Student: The target is a DUF4357 domain-containing protein from Streptomyces. Its binding site consists mostly of strands, with a helix and several loops alongside, and the binder is a 91-residue miniprotein.

Target sequence: MPTLSINFDPAVLAHLMNASGDDTVHVTLSLGSGDEPSSPKKVVPRGPLADLMKADLLKAGTVLTFHQRRANRSGRAVVTADGQLVVDGHATPFPSPSKAAEAVTGNVINGWTLWHVEGDGRTLDVLRHELESRTSQ

Starting binder: DFHLTRTMPIKIRNMRMAPDIVFLEIRTNGRIFRLLIRRDGSLLENGNPDLAVVARRKGGRMFYTYAAADPAARPAFDAFIARLRRRMERQ

How are the candidates judged?

Tutor: Every structure and every change in binding is computed by a prediction model, not measured. Each candidate is made from the best design so far, the parent, and compared with it.

Student: Is the binder replacement Leu4 to Gly a good or bad idea?

Tutor: Neither, really: predicted binding holds steady, and the parent stays. In the binder's first strand, Leu4 rests against target Leu31 and shares a backbone hydrogen bond with it. Glycine loses the side-chain contact but keeps the bond. Binder Leu84 now meets target Leu31, which may compensate.

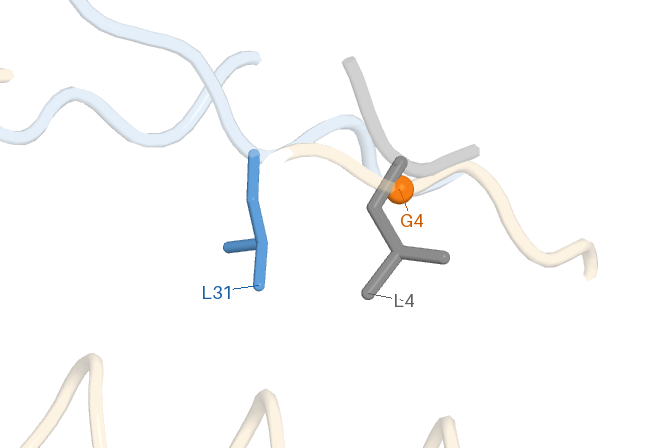
Binder Leu4 to Gly beside target Leu31, with the old side chain gray, the new one orange and target residues blue. The close-ups each come from a single predicted structure, whose polar contacts are dashed; the description keeps to bonds found in a majority of the models.

Student: Does Leu24 to Tyr improve on the parent?

Tutor: No, predicted binding declines sharply. Leu24, in the binder's second strand, touches Leu16 of the target's helix. The tyrosine candidate cannot be placed reliably on the target, so its contacts are unknown. The larger ring and its polar hydroxyl may fit this hydrophobic spot poorly.

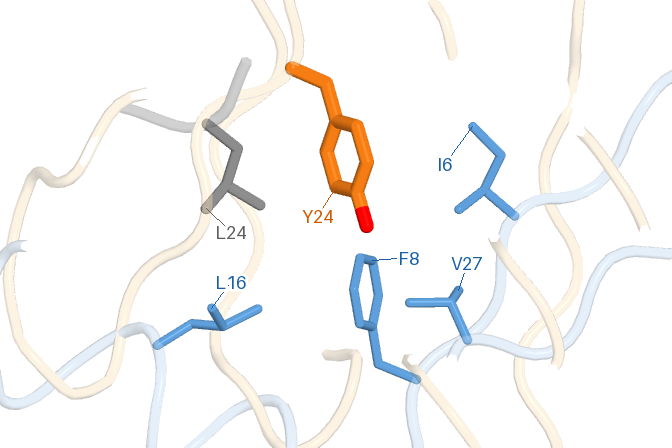
Binder Leu24 to Tyr, laid onto the parent's pose, near target Ile6, Phe8, Leu16 and Val27.

Student: Would Arg6 to Phe be expected to raise or lower binding?

Tutor: Neither; modelled binding is about unchanged, so arginine stays. Both residues make the same backbone hydrogen bond from the binder's first strand to target Leu29. That pairing uses no side-chain atoms, which probably explains the tolerance.

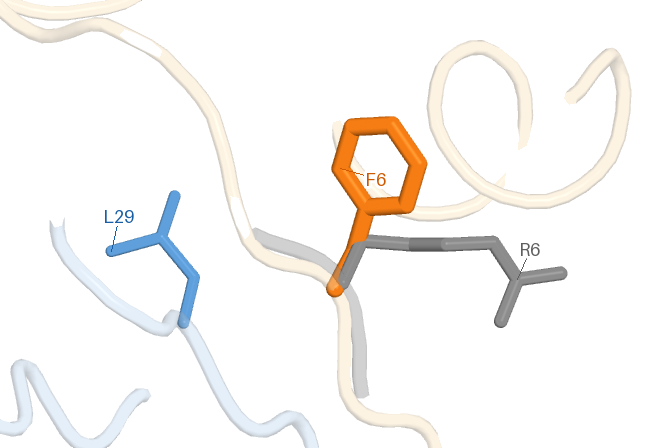
Binder Arg6 to Phe beside target Leu29.

Student: Will the modelled hold on the target be less tight after Asn14 to Asp and Tyr66 to Pro?

Tutor: Yes, it is predicted to be far less tight, and no trustworthy arrangement emerges. In the parent, first-strand Asn14 hydrogen-bonds to the backbone of target Leu16, Ala19 and Gly21, while sixth-strand Tyr66 pairs with target Leu4 and touches target Ile6. Aspartate lacks asparagine's side-chain hydrogen-bond donor, and proline lacks the backbone NH used in strand pairing. Either could be responsible.

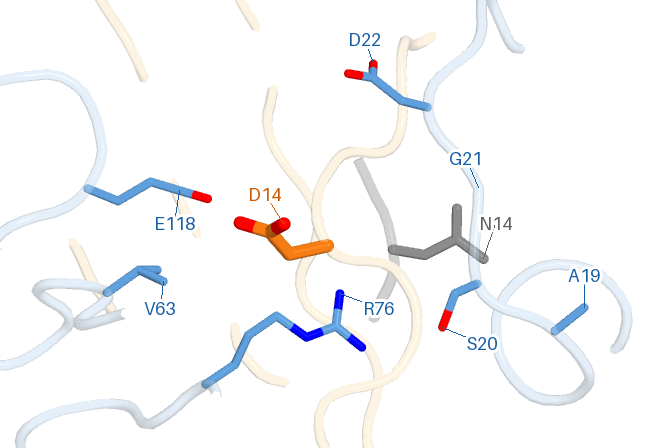
Binder Asn14 to Asp, laid onto the parent's pose, near target Ala19, Ser20, Gly21 and Asp22.

Student: Can Gly47 to Leu be regarded as beneficial?

Tutor: Yes, it benefits predicted binding, and this candidate becomes the parent. The glycine, in a binder loop, only grazes target Ala60 and Gly61. Leucine settles against target Gly61 and Thr80, probably helping by covering surface that glycine cannot reach. Binder Arg34 also gains contact with target Gly61.

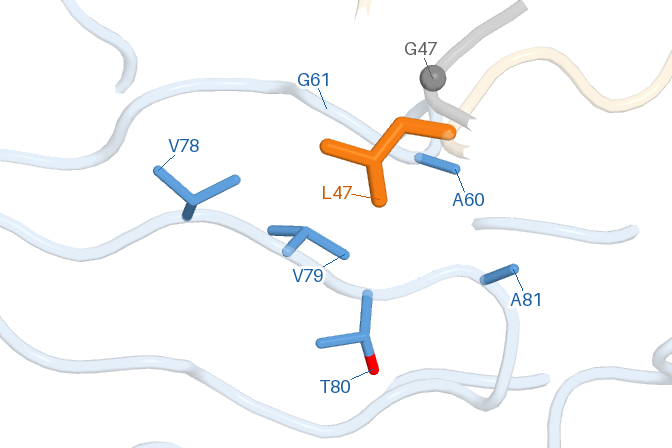
Binder Gly47 to Leu near target Ala60, Gly61 and Thr80.

Student: Could Asp1 to Arg with Ala67 to Leu weaken the predicted interaction?

Tutor: Unlikely; it is expected to stay similar, so neither is kept. At the binder's tip, arginine turns a glancing contact into a backbone hydrogen bond with target Ser33. In the sixth strand, alanine skims target Pro2 and Thr3, whereas leucine reaches target Met1, Glu36 and Pro37. These added contacts, perhaps too peripheral, bring no evident gain.

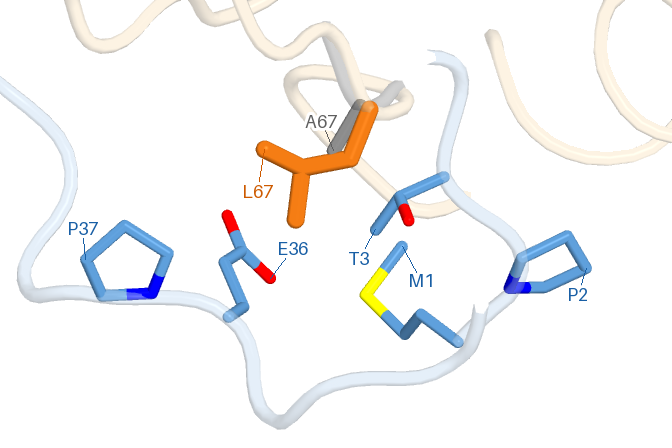
Binder Ala67 to Leu near target Met1, Glu36 and Pro37.

Student: Ile10 to Val with Val22 to Thr: good idea or bad?

Tutor: Good idea: computed affinity rises, and both pass into the new parent. Binder Val10, in the first strand, keeps the backbone bond to target Val25 and the contact with target Val27, but no longer reaches target Leu29. Second-strand Thr22 touches target Met17, as valine does. Nearby, binder Lys11 gains contact with target Thr24, and binder Ile12 with target Leu16. The strand may sit better, but neither replacement can be credited alone.

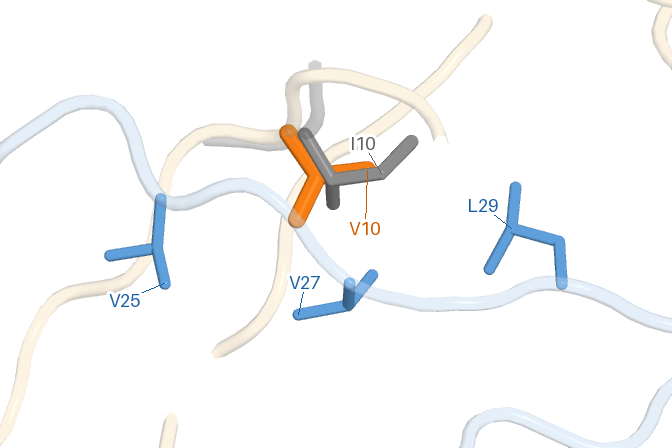
Binder Ile10 to Val beside target Val25, Val27 and Leu29.

Student: Compared with that parent, is Phe2 to Asn with Arg13 to Glu an improvement?

Tutor: No, predicted binding falls steeply. Near the binder's tip, Phe2 lies against target Ser5 and Ser30, contacts that asparagine loses. First-strand Arg13 forms a salt bridge with target Glu118. Glutamate bridges to target Arg76 instead, but puts a negative charge near that same Glu118. Repulsion and lost packing may both contribute.

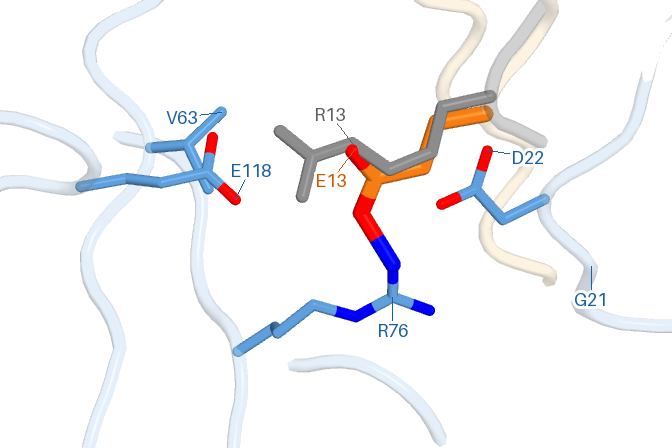
Binder Arg13 to Glu near target Asp22, Arg76 and Glu118.

Student: Should Glu45 to Gly raise or lower predicted binding?

Tutor: Lower it, and by a large margin in the model. Glu45, in the binder's fourth strand, leans on target Thr80 and hydrogen-bonds to the backbone of target Ala81, despite the like charge of target Asp82 nearby. Glycine makes no lasting contact, and its flexibility may also loosen the strand.

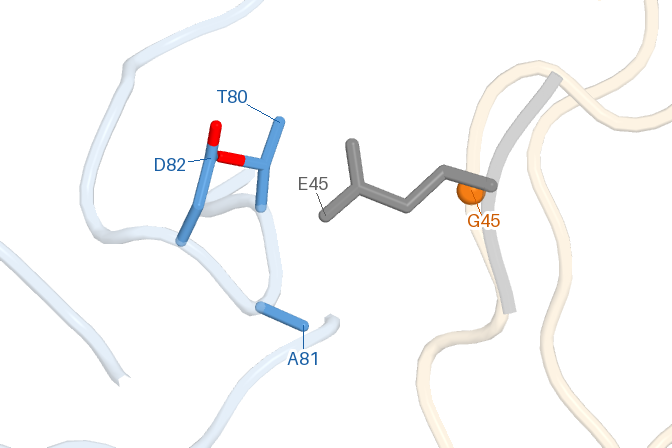
Binder Glu45 to Gly beside target Thr80, Ala81 and Asp82.

Student: Is the target expected to be bound less tightly after Met15 to Glu and Tyr64 to Ile?

Tutor: Yes, less tightly, by the prediction. First-strand Met15 touches target Val63 and Arg76; glutamate gains a salt bridge with the arginine but gives up the valine. Sixth-strand Ile64 retains tyrosine's backbone bond to target Ile6 and contact with target Phe8. Poorer hydrophobic packing may outweigh the new charge pair, though the two replacements cannot be separated.

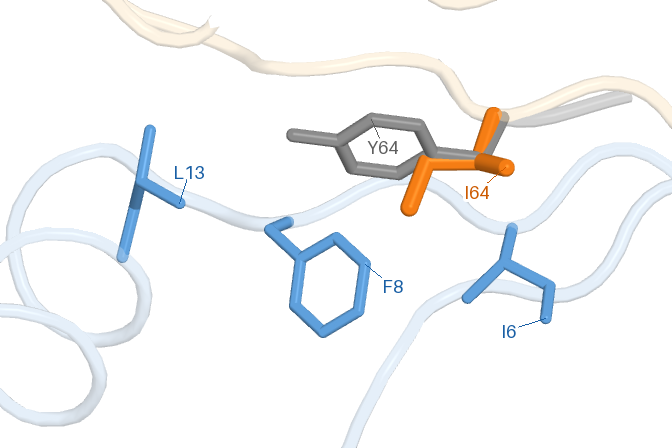
Binder Tyr64 to Ile near target Ile6, Phe8 and Leu13.

Student: Would Leu24 to Tyr together with Ile26 to Glu count as beneficial?

Tutor: No, the pair is predicted to be highly detrimental. Both lie in the binder's second strand. Tyrosine meets target Phe8 and Leu16, where this parent's leucine makes only faint contacts. Glutamate loses isoleucine's packing against target Ile6 and Phe8 and brings a charge to a hydrophobic patch. That looks costly, but the tyrosine alone already fares badly in the starting design, so the glutamate's share is unclear.

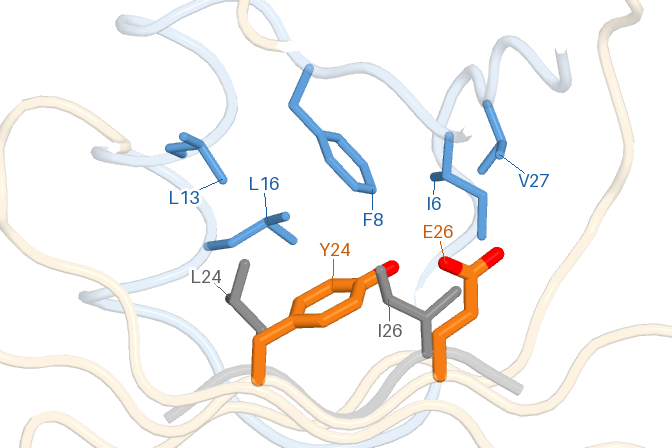
Binder Ile26 to Glu and Leu24 to Tyr near target Ile6, Phe8, Leu16 and Val27.

Student: Might Ile37 to Val weaken the modelled interaction?

Tutor: Unlikely; it is predicted to strengthen it, making this the parent. Both side chains reach from the binder's third strand to Met17 of the target's helix. With the smaller valine, binder Leu24 also touches that methionine. Trimming a methyl group may let neighbouring side chains close in around it.

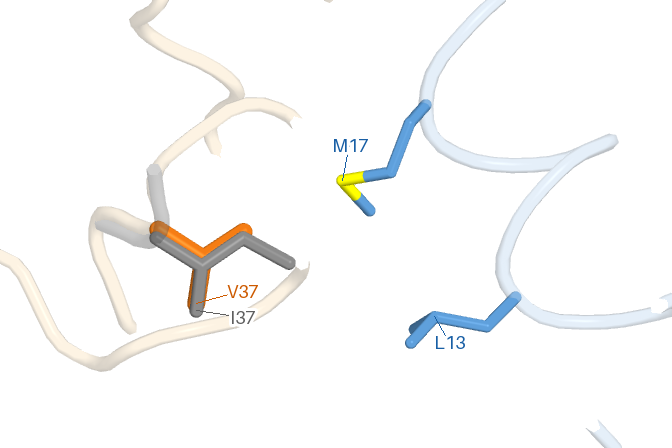
Binder Ile37 to Val beside target Leu13 and Met17.

Student: Is Asp40 to Val with Val54 to Tyr a good or bad idea?

Tutor: A bad one; computed binding drops a long way. Binder loop residue Asp40 only brushes target Leu13, and valine finds no stable contact. In the fifth strand, tyrosine keeps Val54's contact with target Pro37 and adds target Pro40. Some contacts elsewhere come and go, but they do not readily explain so large a drop.

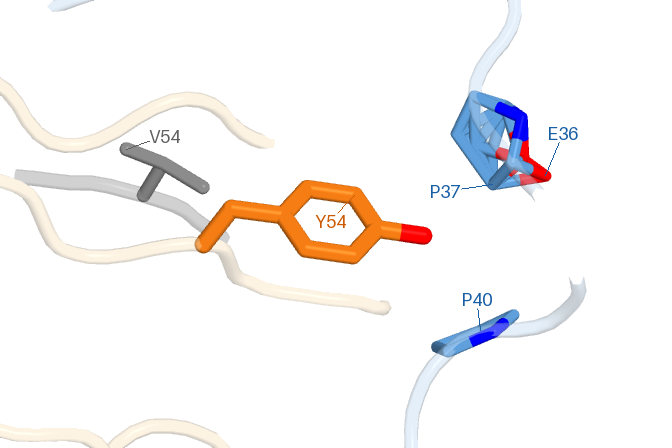
Binder Val54 to Tyr near target Glu36, Pro37 and Pro40.

Student: Does Phe63 to Trp improve predicted binding?

Tutor: No, it is modelled on a par with the parent, which stays. Phe63, in the binder's sixth strand, lies against target Asn7. The larger tryptophan also covers target Ser5, but binder Thr65 stops packing there, so the changes may cancel.

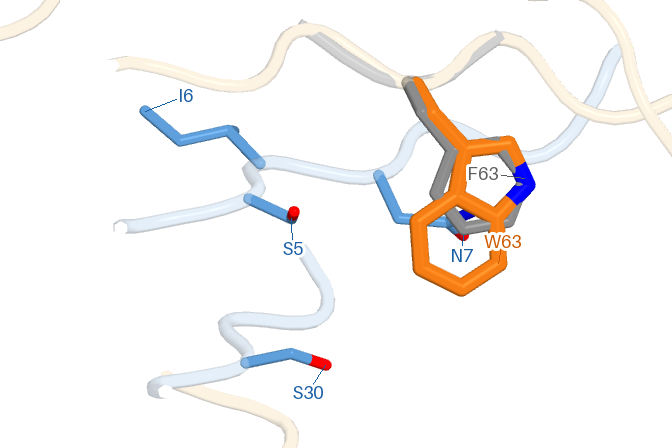
Binder Phe63 to Trp near target Ser5 and Asn7.

Student: Would Ile12 to Tyr be expected to raise or lower binding?

Tutor: Lower it, according to the prediction. First-strand Ile12 fits among target Phe8, Leu16 and Val25. Tyrosine keeps the backbone bond to target Asp23, but loses target Phe8 and spreads onto target Gly21, Asp23 and Thr24. A compact, branched side chain seems to suit this hydrophobic cluster better.

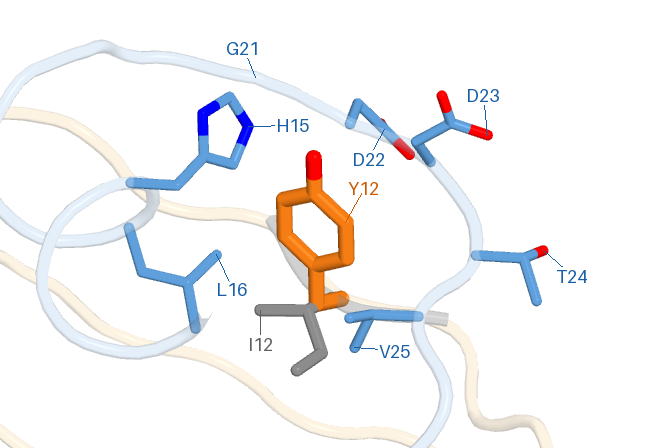
Binder Ile12 to Tyr near target Leu16, Gly21, Asp23, Thr24 and Val25.

Student: Will predicted binding be looser after Thr5 to Asn and Arg27 to Lys?

Tutor: No, it is computed to be about equally tight, and neither is carried forward. In the first strand, asparagine preserves threonine's hydrogen bond to target Ser30. In the second, lysine loses arginine's salt bridge to target Asp22, suggesting that this bridge is dispensable here.

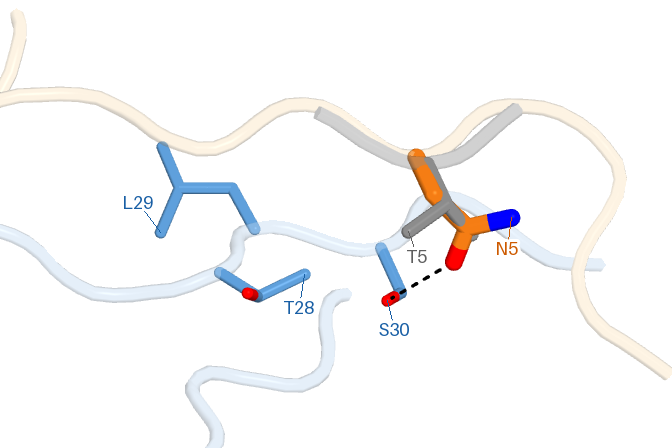
Binder Thr5 to Asn beside target Thr28, Leu29 and Ser30.

Student: Can Phe63 to Gly be considered beneficial?

Tutor: No, it is inconsequential for predicted binding, so the parent stands. Without the ring, this position scarcely reaches target Asn7, and binder Arg61 loses its hydrogen bond to that residue too. The ring apparently contributes little.

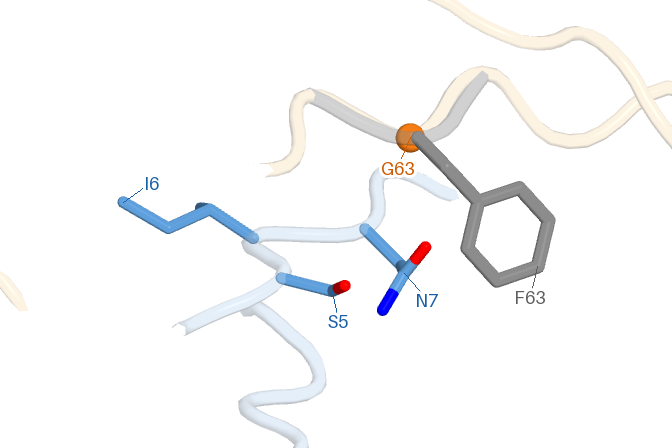
Binder Phe63 to Gly beside target Ser5, Ile6 and Asn7.

Student: Could Phe63 to Gln weaken the computed interaction?

Tutor: Unlikely; the prediction stays similar, and phenylalanine remains. Glutamine keeps the contact with target Asn7, adds a hydrogen bond to it and touches target Ser5. With aromatic, polar and absent side chains faring alike, this position seems permissive.

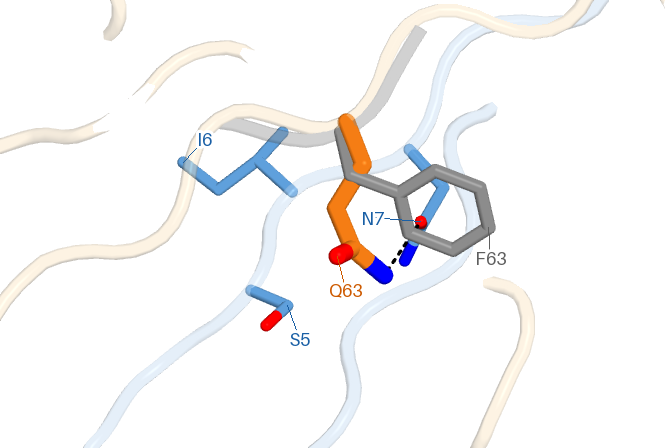
Binder Phe63 to Gln beside target Ser5, Ile6 and Asn7.

Student: Arg61 to Ile: good idea or bad?

Tutor: Neither; modelled binding holds steady and the parent is retained. Sixth-strand Arg61 hydrogen-bonds to target Asn7 and Thr28 and forms a salt bridge with target Asp9. Isoleucine hardly touches the target. Perhaps those polar contacts gain little over contact with water.

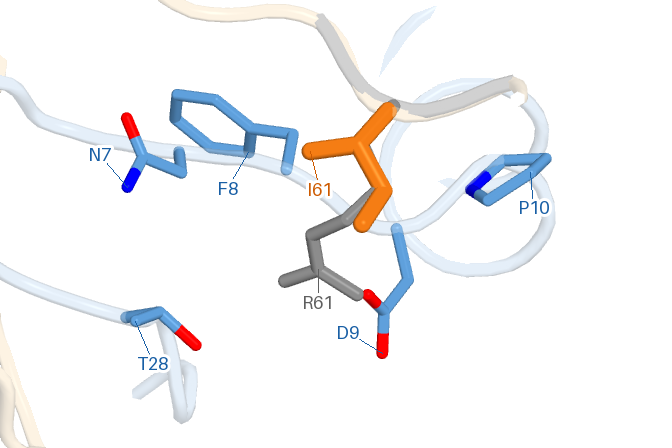
Binder Arg61 to Ile near target Asn7, Asp9 and Thr28.

Student: Which candidate is best overall?

Tutor: The one carrying Ile10 to Val, Val22 to Thr, Ile37 to Val and Gly47 to Leu. Its predicted binding is far better than the starting design's, and its interface is modelled with confidence.

Its sequence: DFHLTRTMPVKIRNMRMAPDITFLEIRTNGRIFRLLVRRDGSLLENLNPDLAVVARRKGGRMFYTYAAADPAARPAFDAFIARLRRRMERQ

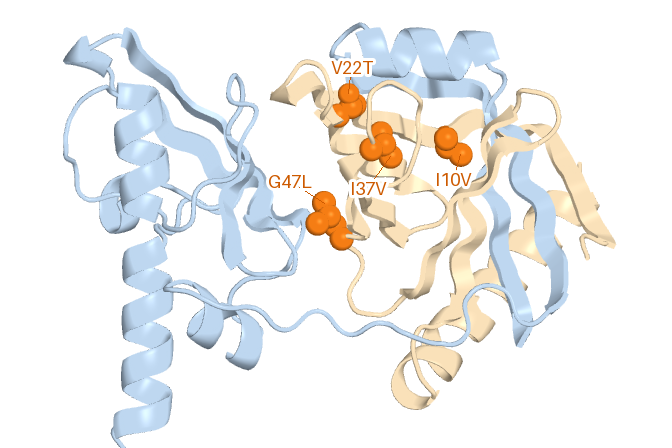
The final complex, with the target pale blue, the binder pale orange and side chains that differ from the start as orange spheres.

Student: So what does this target want from a binder?

Tutor: The predictions favor a binder whose first and sixth strands pair with the target's strands through backbone hydrogen bonds, with well-fitted side chains between them. Binder Ile12 and Leu24 suit the hydrophobic surface around target Phe8, Leu16 and Met17 better than tyrosine does, and binder Ile26 probably belongs in that group. Valine beats isoleucine at binder position 37, against target Met17. Near target Thr80, binder Leu47 and the hydrogen-bonding Glu45 both outperform glycine. Binder Val10 and Thr22 are favored as a pair.

Less certainly, since they change only alongside other residues, the predictions support keeping binder Arg13 by target Glu118, the hydrogen-bond donor of binder Asn14, hydrophobic Met15 in the same strand, and a backbone able to pair at binder position 66. Binder positions 4, 6, 61 and 63 tolerate the replacements tried, and extra contacts alone do not ensure a gain. The things to avoid are tyrosine at binder positions 12 and 24, glycine at 45, and probably a charge in the hydrophobic patch or proline in a pairing strand.